# A helical minibinder against a GIY-YIG domain protein

We start with an 81-residue minibinder that rests two helices against a GIY-YIG domain-containing protein from Pseudomonadota.

Target: MRERTPCVYILASRPRGTLYIGVTSDLPGRLYQHRNGVTAGFVARYNVQRLVYFETCEAMDGAIAREKQLKRWHREWKLNLIERANPEWNDLASGLGIAEPLSPGD

Starting design: QYRSMFETVVGMAEDVVKASDDGDDSLKDALSDAIEDKAERAGKNPAFDEALKALEEMRANNGSAKSLKKTLKSIYKKYFQ

The two are predicted to dock like this:
Amino acid sequence: MRERTPCVYILASRPRGTLYIGVTSDLPGRLYQHRNGVTAGFVARYNVQRLVYFETCEAMDGAIAREKQLKRWHREWKLNLIERANPEWNDLASGLGIAEPLSPGD
Amino acid sequence: QYRSMFETVVGMAEDVVKASDDGDDSLKDALSDAIEDKAERAGKNPAFDEALKALEEMRANNGSAKSLKKTLKSIYKKYFQ
């Protein structure tokens, strides 16, 4: 049973690719839904799926405020933020225990 | 020729407009990043140069995704049809 932890996250289509900024209280659950194609959304349709950055927050209000802040940033500032924490643009989802991509397509 | 890359940007813009008129800035921001991403990949390309200018105008005027989509479709028609 996973804890509900407010966080802000950034998905990318590839290193320095198209970015999507979101907020959730259940990042593993949100990523699971995304990777299993539960809904046909912008993120899935355009392959903006790699979790390249996230920050946990004490409360949802804080996460929402941070999300709004990041959406005001220039793209280059967002890229720099990601590269400072994740210079290789690794998919951080594996570190969260998202070990079963239910749609590997195989 | 960069037709398919530009078609993707137009499709993204269409999907953003269709998905939200409610002020969900996440999709508008994602479209903005997509335009910049594709333009960087295209290098010196007149269609993508015009798309970047349209994006800058949208940002300067707090313009709508619908207006940006209309401009992107006009650029597509100009260079790829």

Every structure here, and every gain or loss, is a computational estimate rather than a measurement.

The binder's first helix lies against the target's Phe42, Arg45 and Tyr46. Its second runs past Phe42 and the target's Gly17 to Tyr20 stretch, turning acidic side chains toward the target's Arg75 and Lys78. Until something beats it, this design is the running best.

## S26D and E40R

On the binder's second helix, Ser26 grazes the target's Tyr20 and Lys71, while Glu40 forms a salt bridge with its Arg75. Predicted binding is greatly weakened, and no reliable pose emerges. Putting arginine opposite arginine is a plausible cause, but the two substitutions cannot be separated.

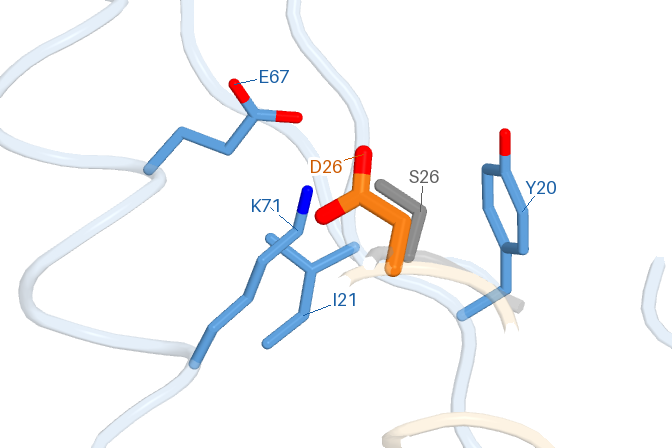
S26D laid onto the earlier pose near Tyr20 and Lys71, with the old side chain gray, the new one orange and target residues blue. In every panel, a dashed line is a polar contact in that particular model; some don't hold up in repeat predictions, and the text doesn't count them.

## A34L

The binder's Ala34 just brushes the target's Thr18. Carrying A34L, the modelled complex appears less stable than the running best. Leucine packs against Thr18, but the binder's Val16 loses the target's Phe42, and its Asp33 stops packing on Arg75. The extra bulk may nudge the binder out of place.

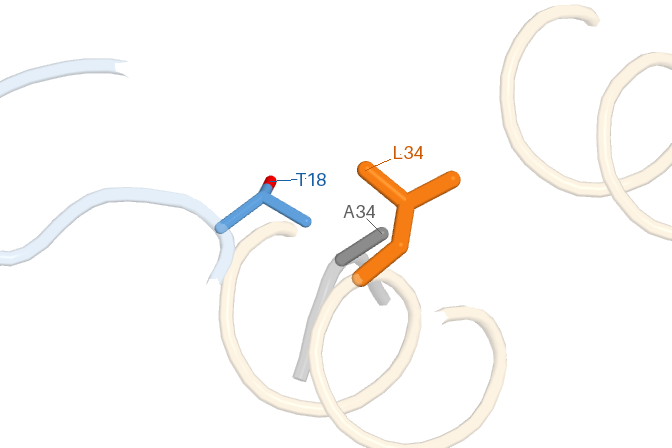
A34L beside the target's Thr18.

## M12Y

Met12, on the binder's first helix, nestles against the target's Phe42 and Tyr46. The model gives severely impaired binding, with no trustworthy placement. This aromatic patch may need a flexible, nonpolar partner, and tyrosine is rigid with a polar tip.

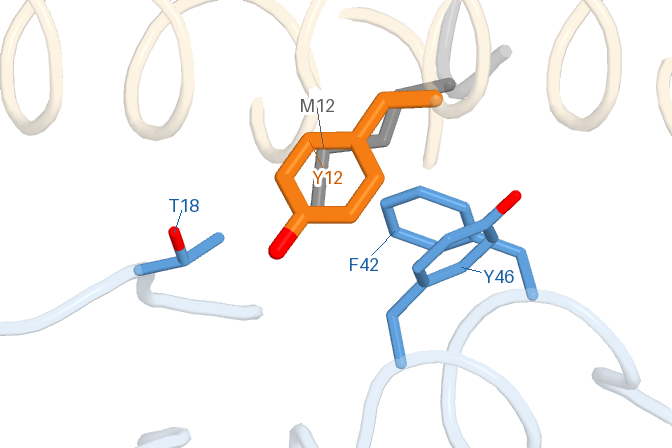
M12Y with the target's Phe42 and Tyr46.

## V16I, A30I and L31N

The binder's Val16 and Ala30 both touch the target's Phe42; Leu31 has no steady contact. When you put these three substitutions in, predicted affinity falls steeply and the pose becomes uncertain. The isoleucines may crowd Phe42, or asparagine may unsettle the binder's own packing.

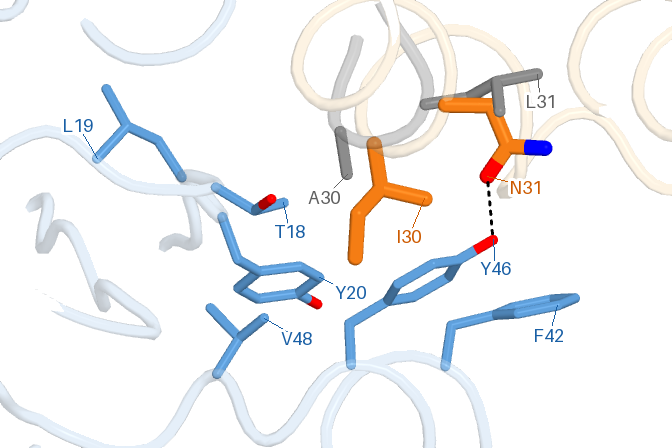
A30I and L31N near the target's Tyr20 and Phe42.

## A30K

Now only the binder's Ala30 changes, against the target's Phe42. Binding is predicted to be much weaker, with no dependable pose. A long, charged side chain probably fits poorly where a methyl group meets the ring.

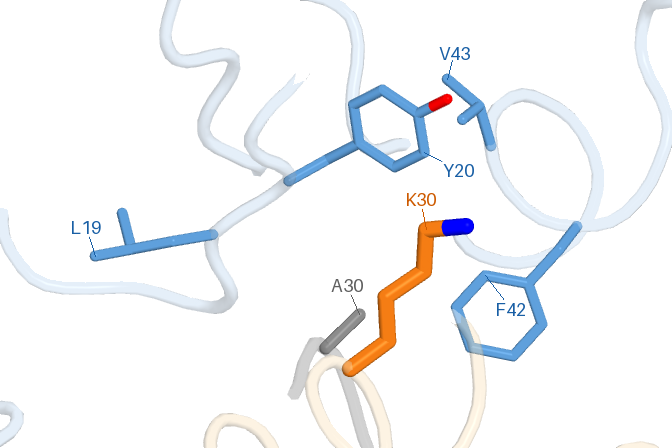
A30K near the target's Tyr20 and Phe42.

## D15E, D25P and E36I

The binder's Asp15 pairs with the target's Arg45 and hydrogen-bonds to Tyr46. Its Glu36 leans on the target's Arg75, and Asp25 makes no lasting contact. With these substitutions, the computed complex looks less stable. Glu15 keeps the salt bridge but loses the hydrogen bond, Pro25 grazes Lys71, and Ile36 still touches Arg75. The lost bond, or one fewer acid near Arg75, may outweigh a new bridge from the binder's Asp37 to the target's Arg14.

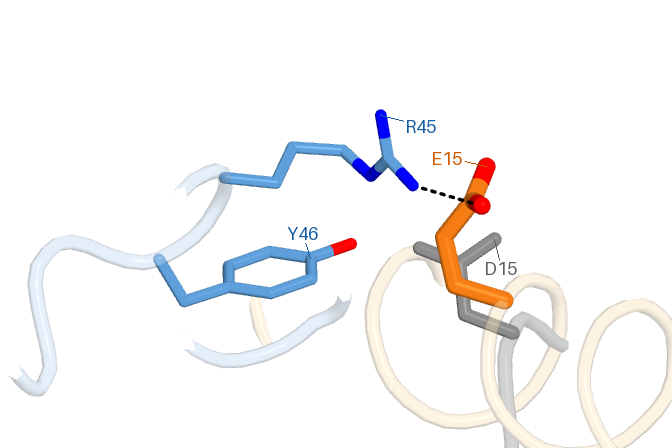
D15E with the target's Arg45 and Tyr46.

## A30E

We return to the binder's Ala30, next to the target's Phe42. The model reports impaired binding. Yet glutamate packs on the target's Tyr20 and Phe42, hydrogen-bonds to the Ile21 backbone and pairs with Lys71. The binder's Asp37 gains a bridge to Arg14, while its Val16 loses Phe42. More contacts need not help: fitting a larger, charged group here probably costs more than they repay.

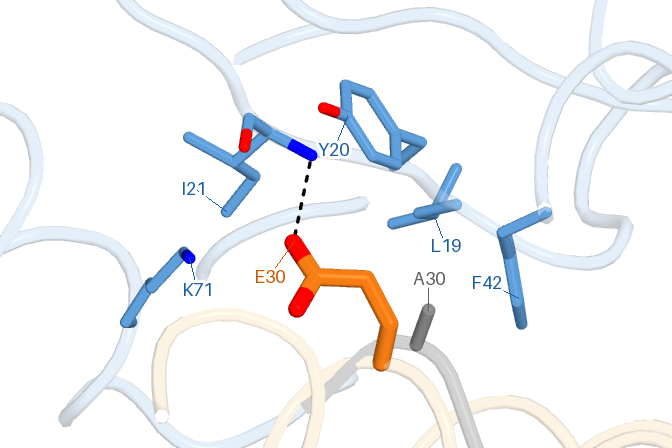
A30E among the target's Tyr20, Ile21, Phe42 and Lys71.

## M58F

Met58, on the binder's third helix, has no steady contact with the target. When you put phenylalanine there, predicted affinity rises, and this variant becomes the running best. Phe58 also stays off the target, so contacts don't explain the gain; firmer packing within the binder is one guess.

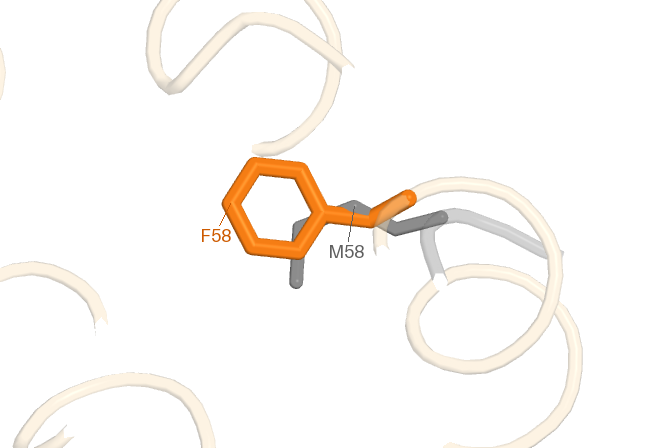
M58F, with no target residue close enough to draw.

## D33Q and D37W

In the running best, the binder's Asp33 bridges to the target's Arg75 and Lys78 and hydrogen-bonds to the Leu19 backbone. Its Asp37 bonds to Thr18 and pairs with Arg75. Predicted binding is far weaker, and the model cannot settle on a pose. Removing two acids from a basic surface is a likely reason, though tryptophan's bulk may contribute.

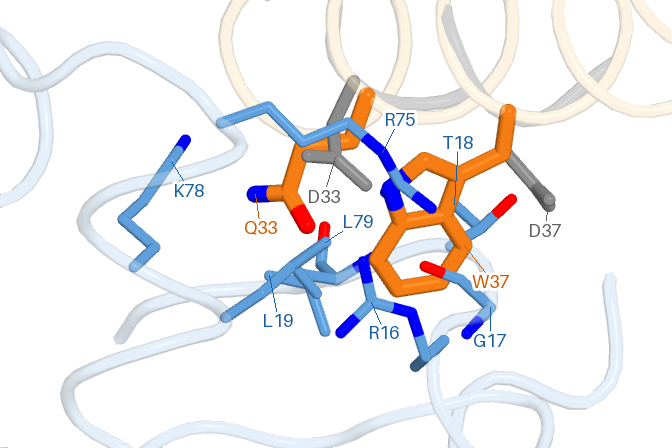
D33Q and D37W laid onto the earlier pose near the target's Thr18, Arg75 and Lys78.

## V9L, D29Q and D37E

The binder's Val9 has no regular target contact, Asp29 touches the target's Lys71 and pairs with Lys78, and Asp37 holds Thr18 and Arg75. Carrying these substitutions, the modelled complex appears more stable, and we keep all three.

Gln29 gives up the salt bridge but hydrogen-bonds to the backbone of the target's Leu19 and Ile21. Glu37 keeps one bond to Thr18 and packs on Gly17 and Arg75, without the earlier bridge. Leu9 stays off the target, and the binder's Ser26 loses a bond to the target's Glu67. Glutamine's grip on the strand is an appealing explanation, but no variant isolates it.

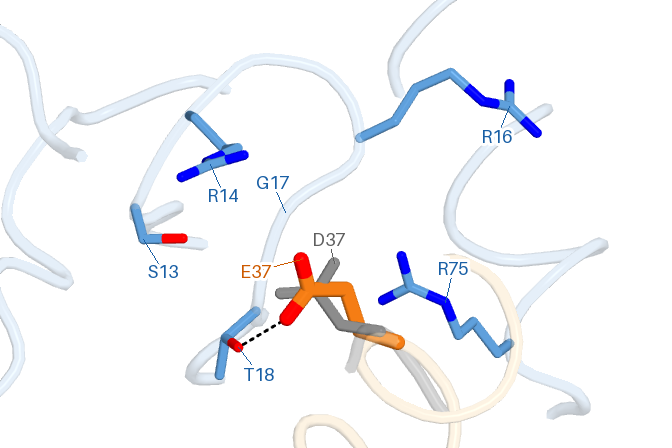
D37E with the target's Gly17, Thr18 and Arg75.

## D33N and E37G

The binder's Asp33 ties together the target's Leu19, Arg75 and Lys78, while Glu37 bonds to Thr18. The model predicts badly impaired binding and offers no convincing pose. Asparagine keeps aspartate's shape without its charge, which hints that charge matters, but glycine also removes contacts and may loosen the helix.

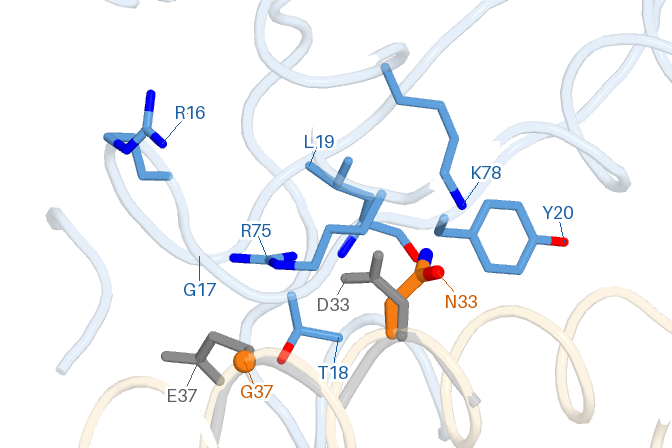
D33N and E37G laid onto the earlier pose near the target's Thr18, Leu19, Arg75 and Lys78.

## G11F, A34K and E37T

The binder's Gly11 makes a backbone hydrogen bond to the target's Tyr46, and Ala34 and Glu37 both touch its Thr18. Put these substitutions in, and expected affinity drops sharply, leaving the pose unresolved. Two small residues grow and the charge turns more positive; either could be responsible.

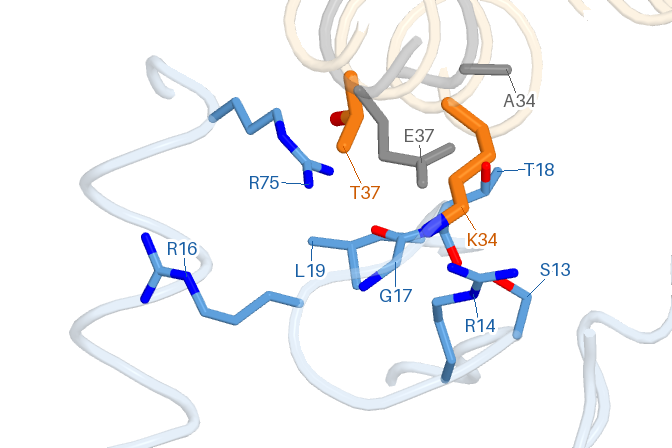
A34K and E37T laid onto the earlier pose near the target's Thr18 and Arg75.

## L27M and K44P

The binder's Leu27 rests on the target's Phe42, while Lys44 sits in a binder loop without steady target contact. Predicted binding improves, making this the running best. Met27 still meets Phe42, and Pro44 stays clear, so the contacts offer little explanation. Methionine may fit the ring better, or proline may stiffen the loop.

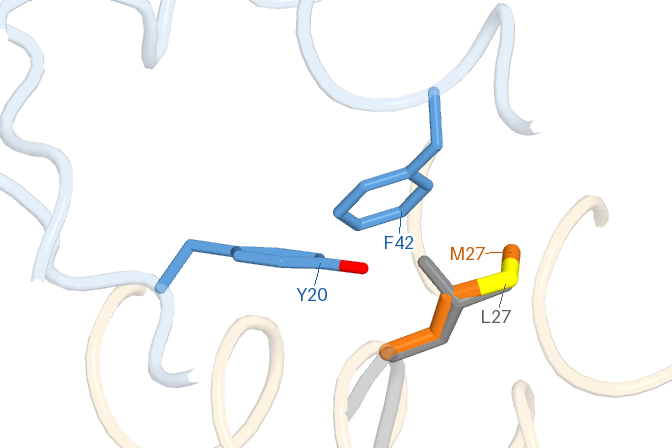
L27M beside the target's Tyr20 and Phe42.

## R41Q

The binder's Arg41 sits near a like charge, the target's Arg14, but pairs with its Asp106. With glutamine, the computed complex appears less stable. Gln41 only skims Arg14, and the Asp106 bridge is gone. The binder's Glu37 gains bonds to Arg14 and the Thr18 backbone, while its Glu40 stops packing on Arg75. The lost contacts seem to outweigh any relief from repulsion.

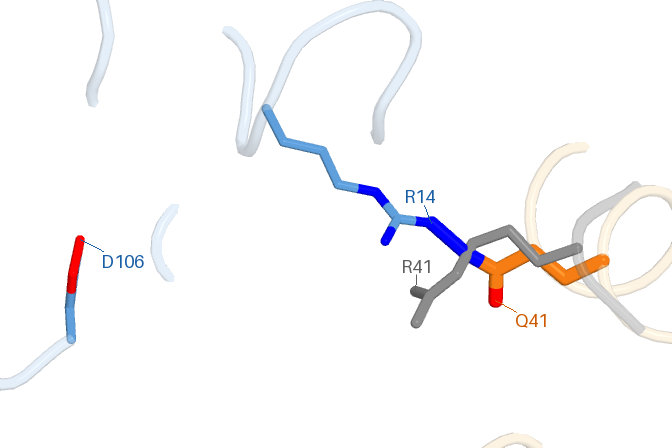
R41Q with the target's Arg14 and Asp106.

## T8E, D33K and E36V

The binder's Thr8 lies on the target's Tyr46. Asp33 and Glu36 both meet the target's Arg75, and Asp33 also pairs with Lys78. The model gives heavily impaired binding, with no credible placement. Lysine facing two positive residues is the obvious suspect, though it does not act alone.

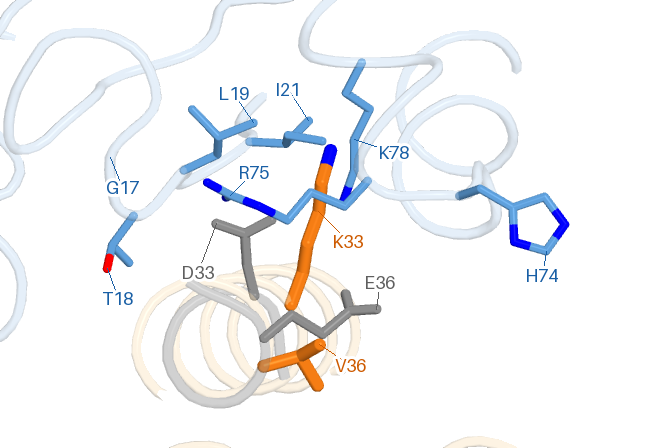
D33K and E36V laid onto the earlier pose near the target's Arg75 and Lys78.

## M12K

The binder's Met12 still packs against the target's Phe42 and Tyr46. When you put lysine there, predicted affinity plunges, and no firm pose is found. Lysine is flexible but charged, so together with tyrosine it suggests a need for both pliability and a nonpolar tip.

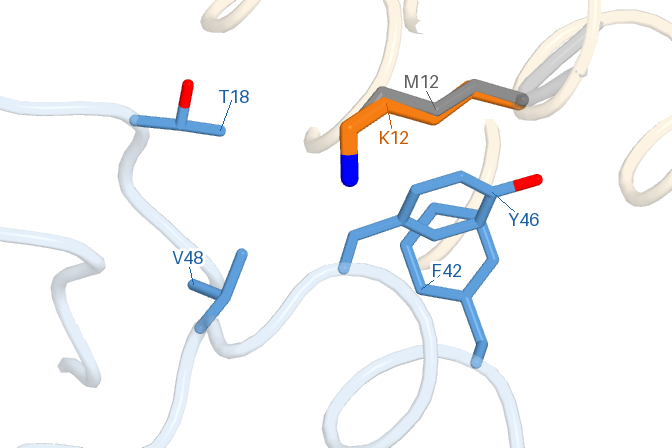
M12K laid onto the earlier pose near the target's Phe42 and Tyr46.

## M27I and D33Y

The binder's Met27 touches the target's Phe42, and Asp33 holds its Leu19, Arg75 and Lys78. Binding is predicted to weaken greatly, and the pose is uncertain. Tyrosine cannot replace the salt bridges, and branched isoleucine may also fit poorly.

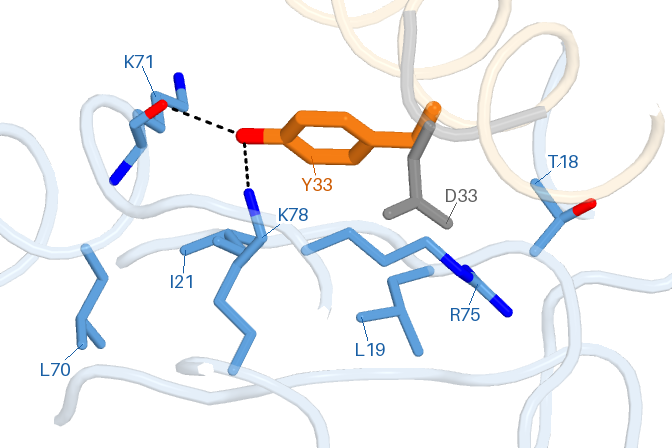
D33Y near the target's Leu19, Arg75 and Lys78.

## What this target wants

The best design overall carries V9L, L27M, D29Q, D37E, K44P and M58F. Its predicted binding is far better than the start's, with a confidently modelled interface.

Final design: QYRSMFETLVGMAEDVVKASDDGDDSMKQALSDAIEEKAERAGPNPAFDEALKALEEFRANNGSAKSLKKTLKSIYKKYFQ

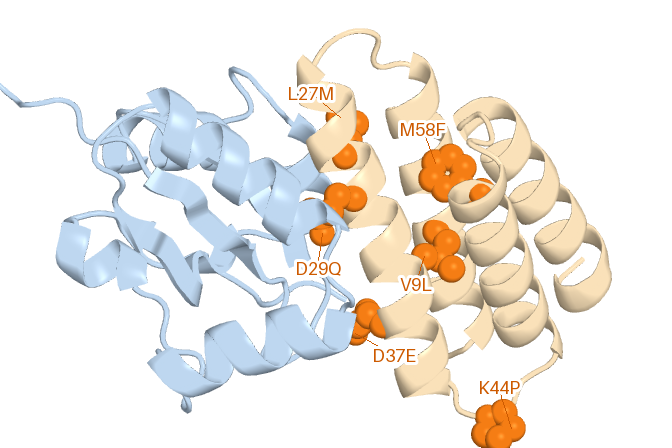
The final complex, with the target pale blue, the binder pale orange and side chains that differ from the start as orange spheres.

Around the target's Phe42 and Tyr46, the predictions favor flexible, nonpolar side chains at binder positions 12 and 27, with Asp15 reaching Arg45 and Tyr46. They favor alanine at binder positions 30 and 34, where every larger replacement fares worse, even when it adds contacts.

Along the target's strand and basic patch, they favor the binder's Gln29 for backbone hydrogen bonds, Asp33 for Arg75 and Lys78, and acids at 36, 37 and 40. Every variant lacking Asp33 does far worse, although each also carries another substitution. The binder's Arg41 appears worth keeping for the target's Asp106.

The predictions argue against tyrosine or lysine at binder position 12, bulk at 30 and 34, and stripping negative charge opposite the target's Arg75. They also reward looking beyond the interface, as Phe58 shows.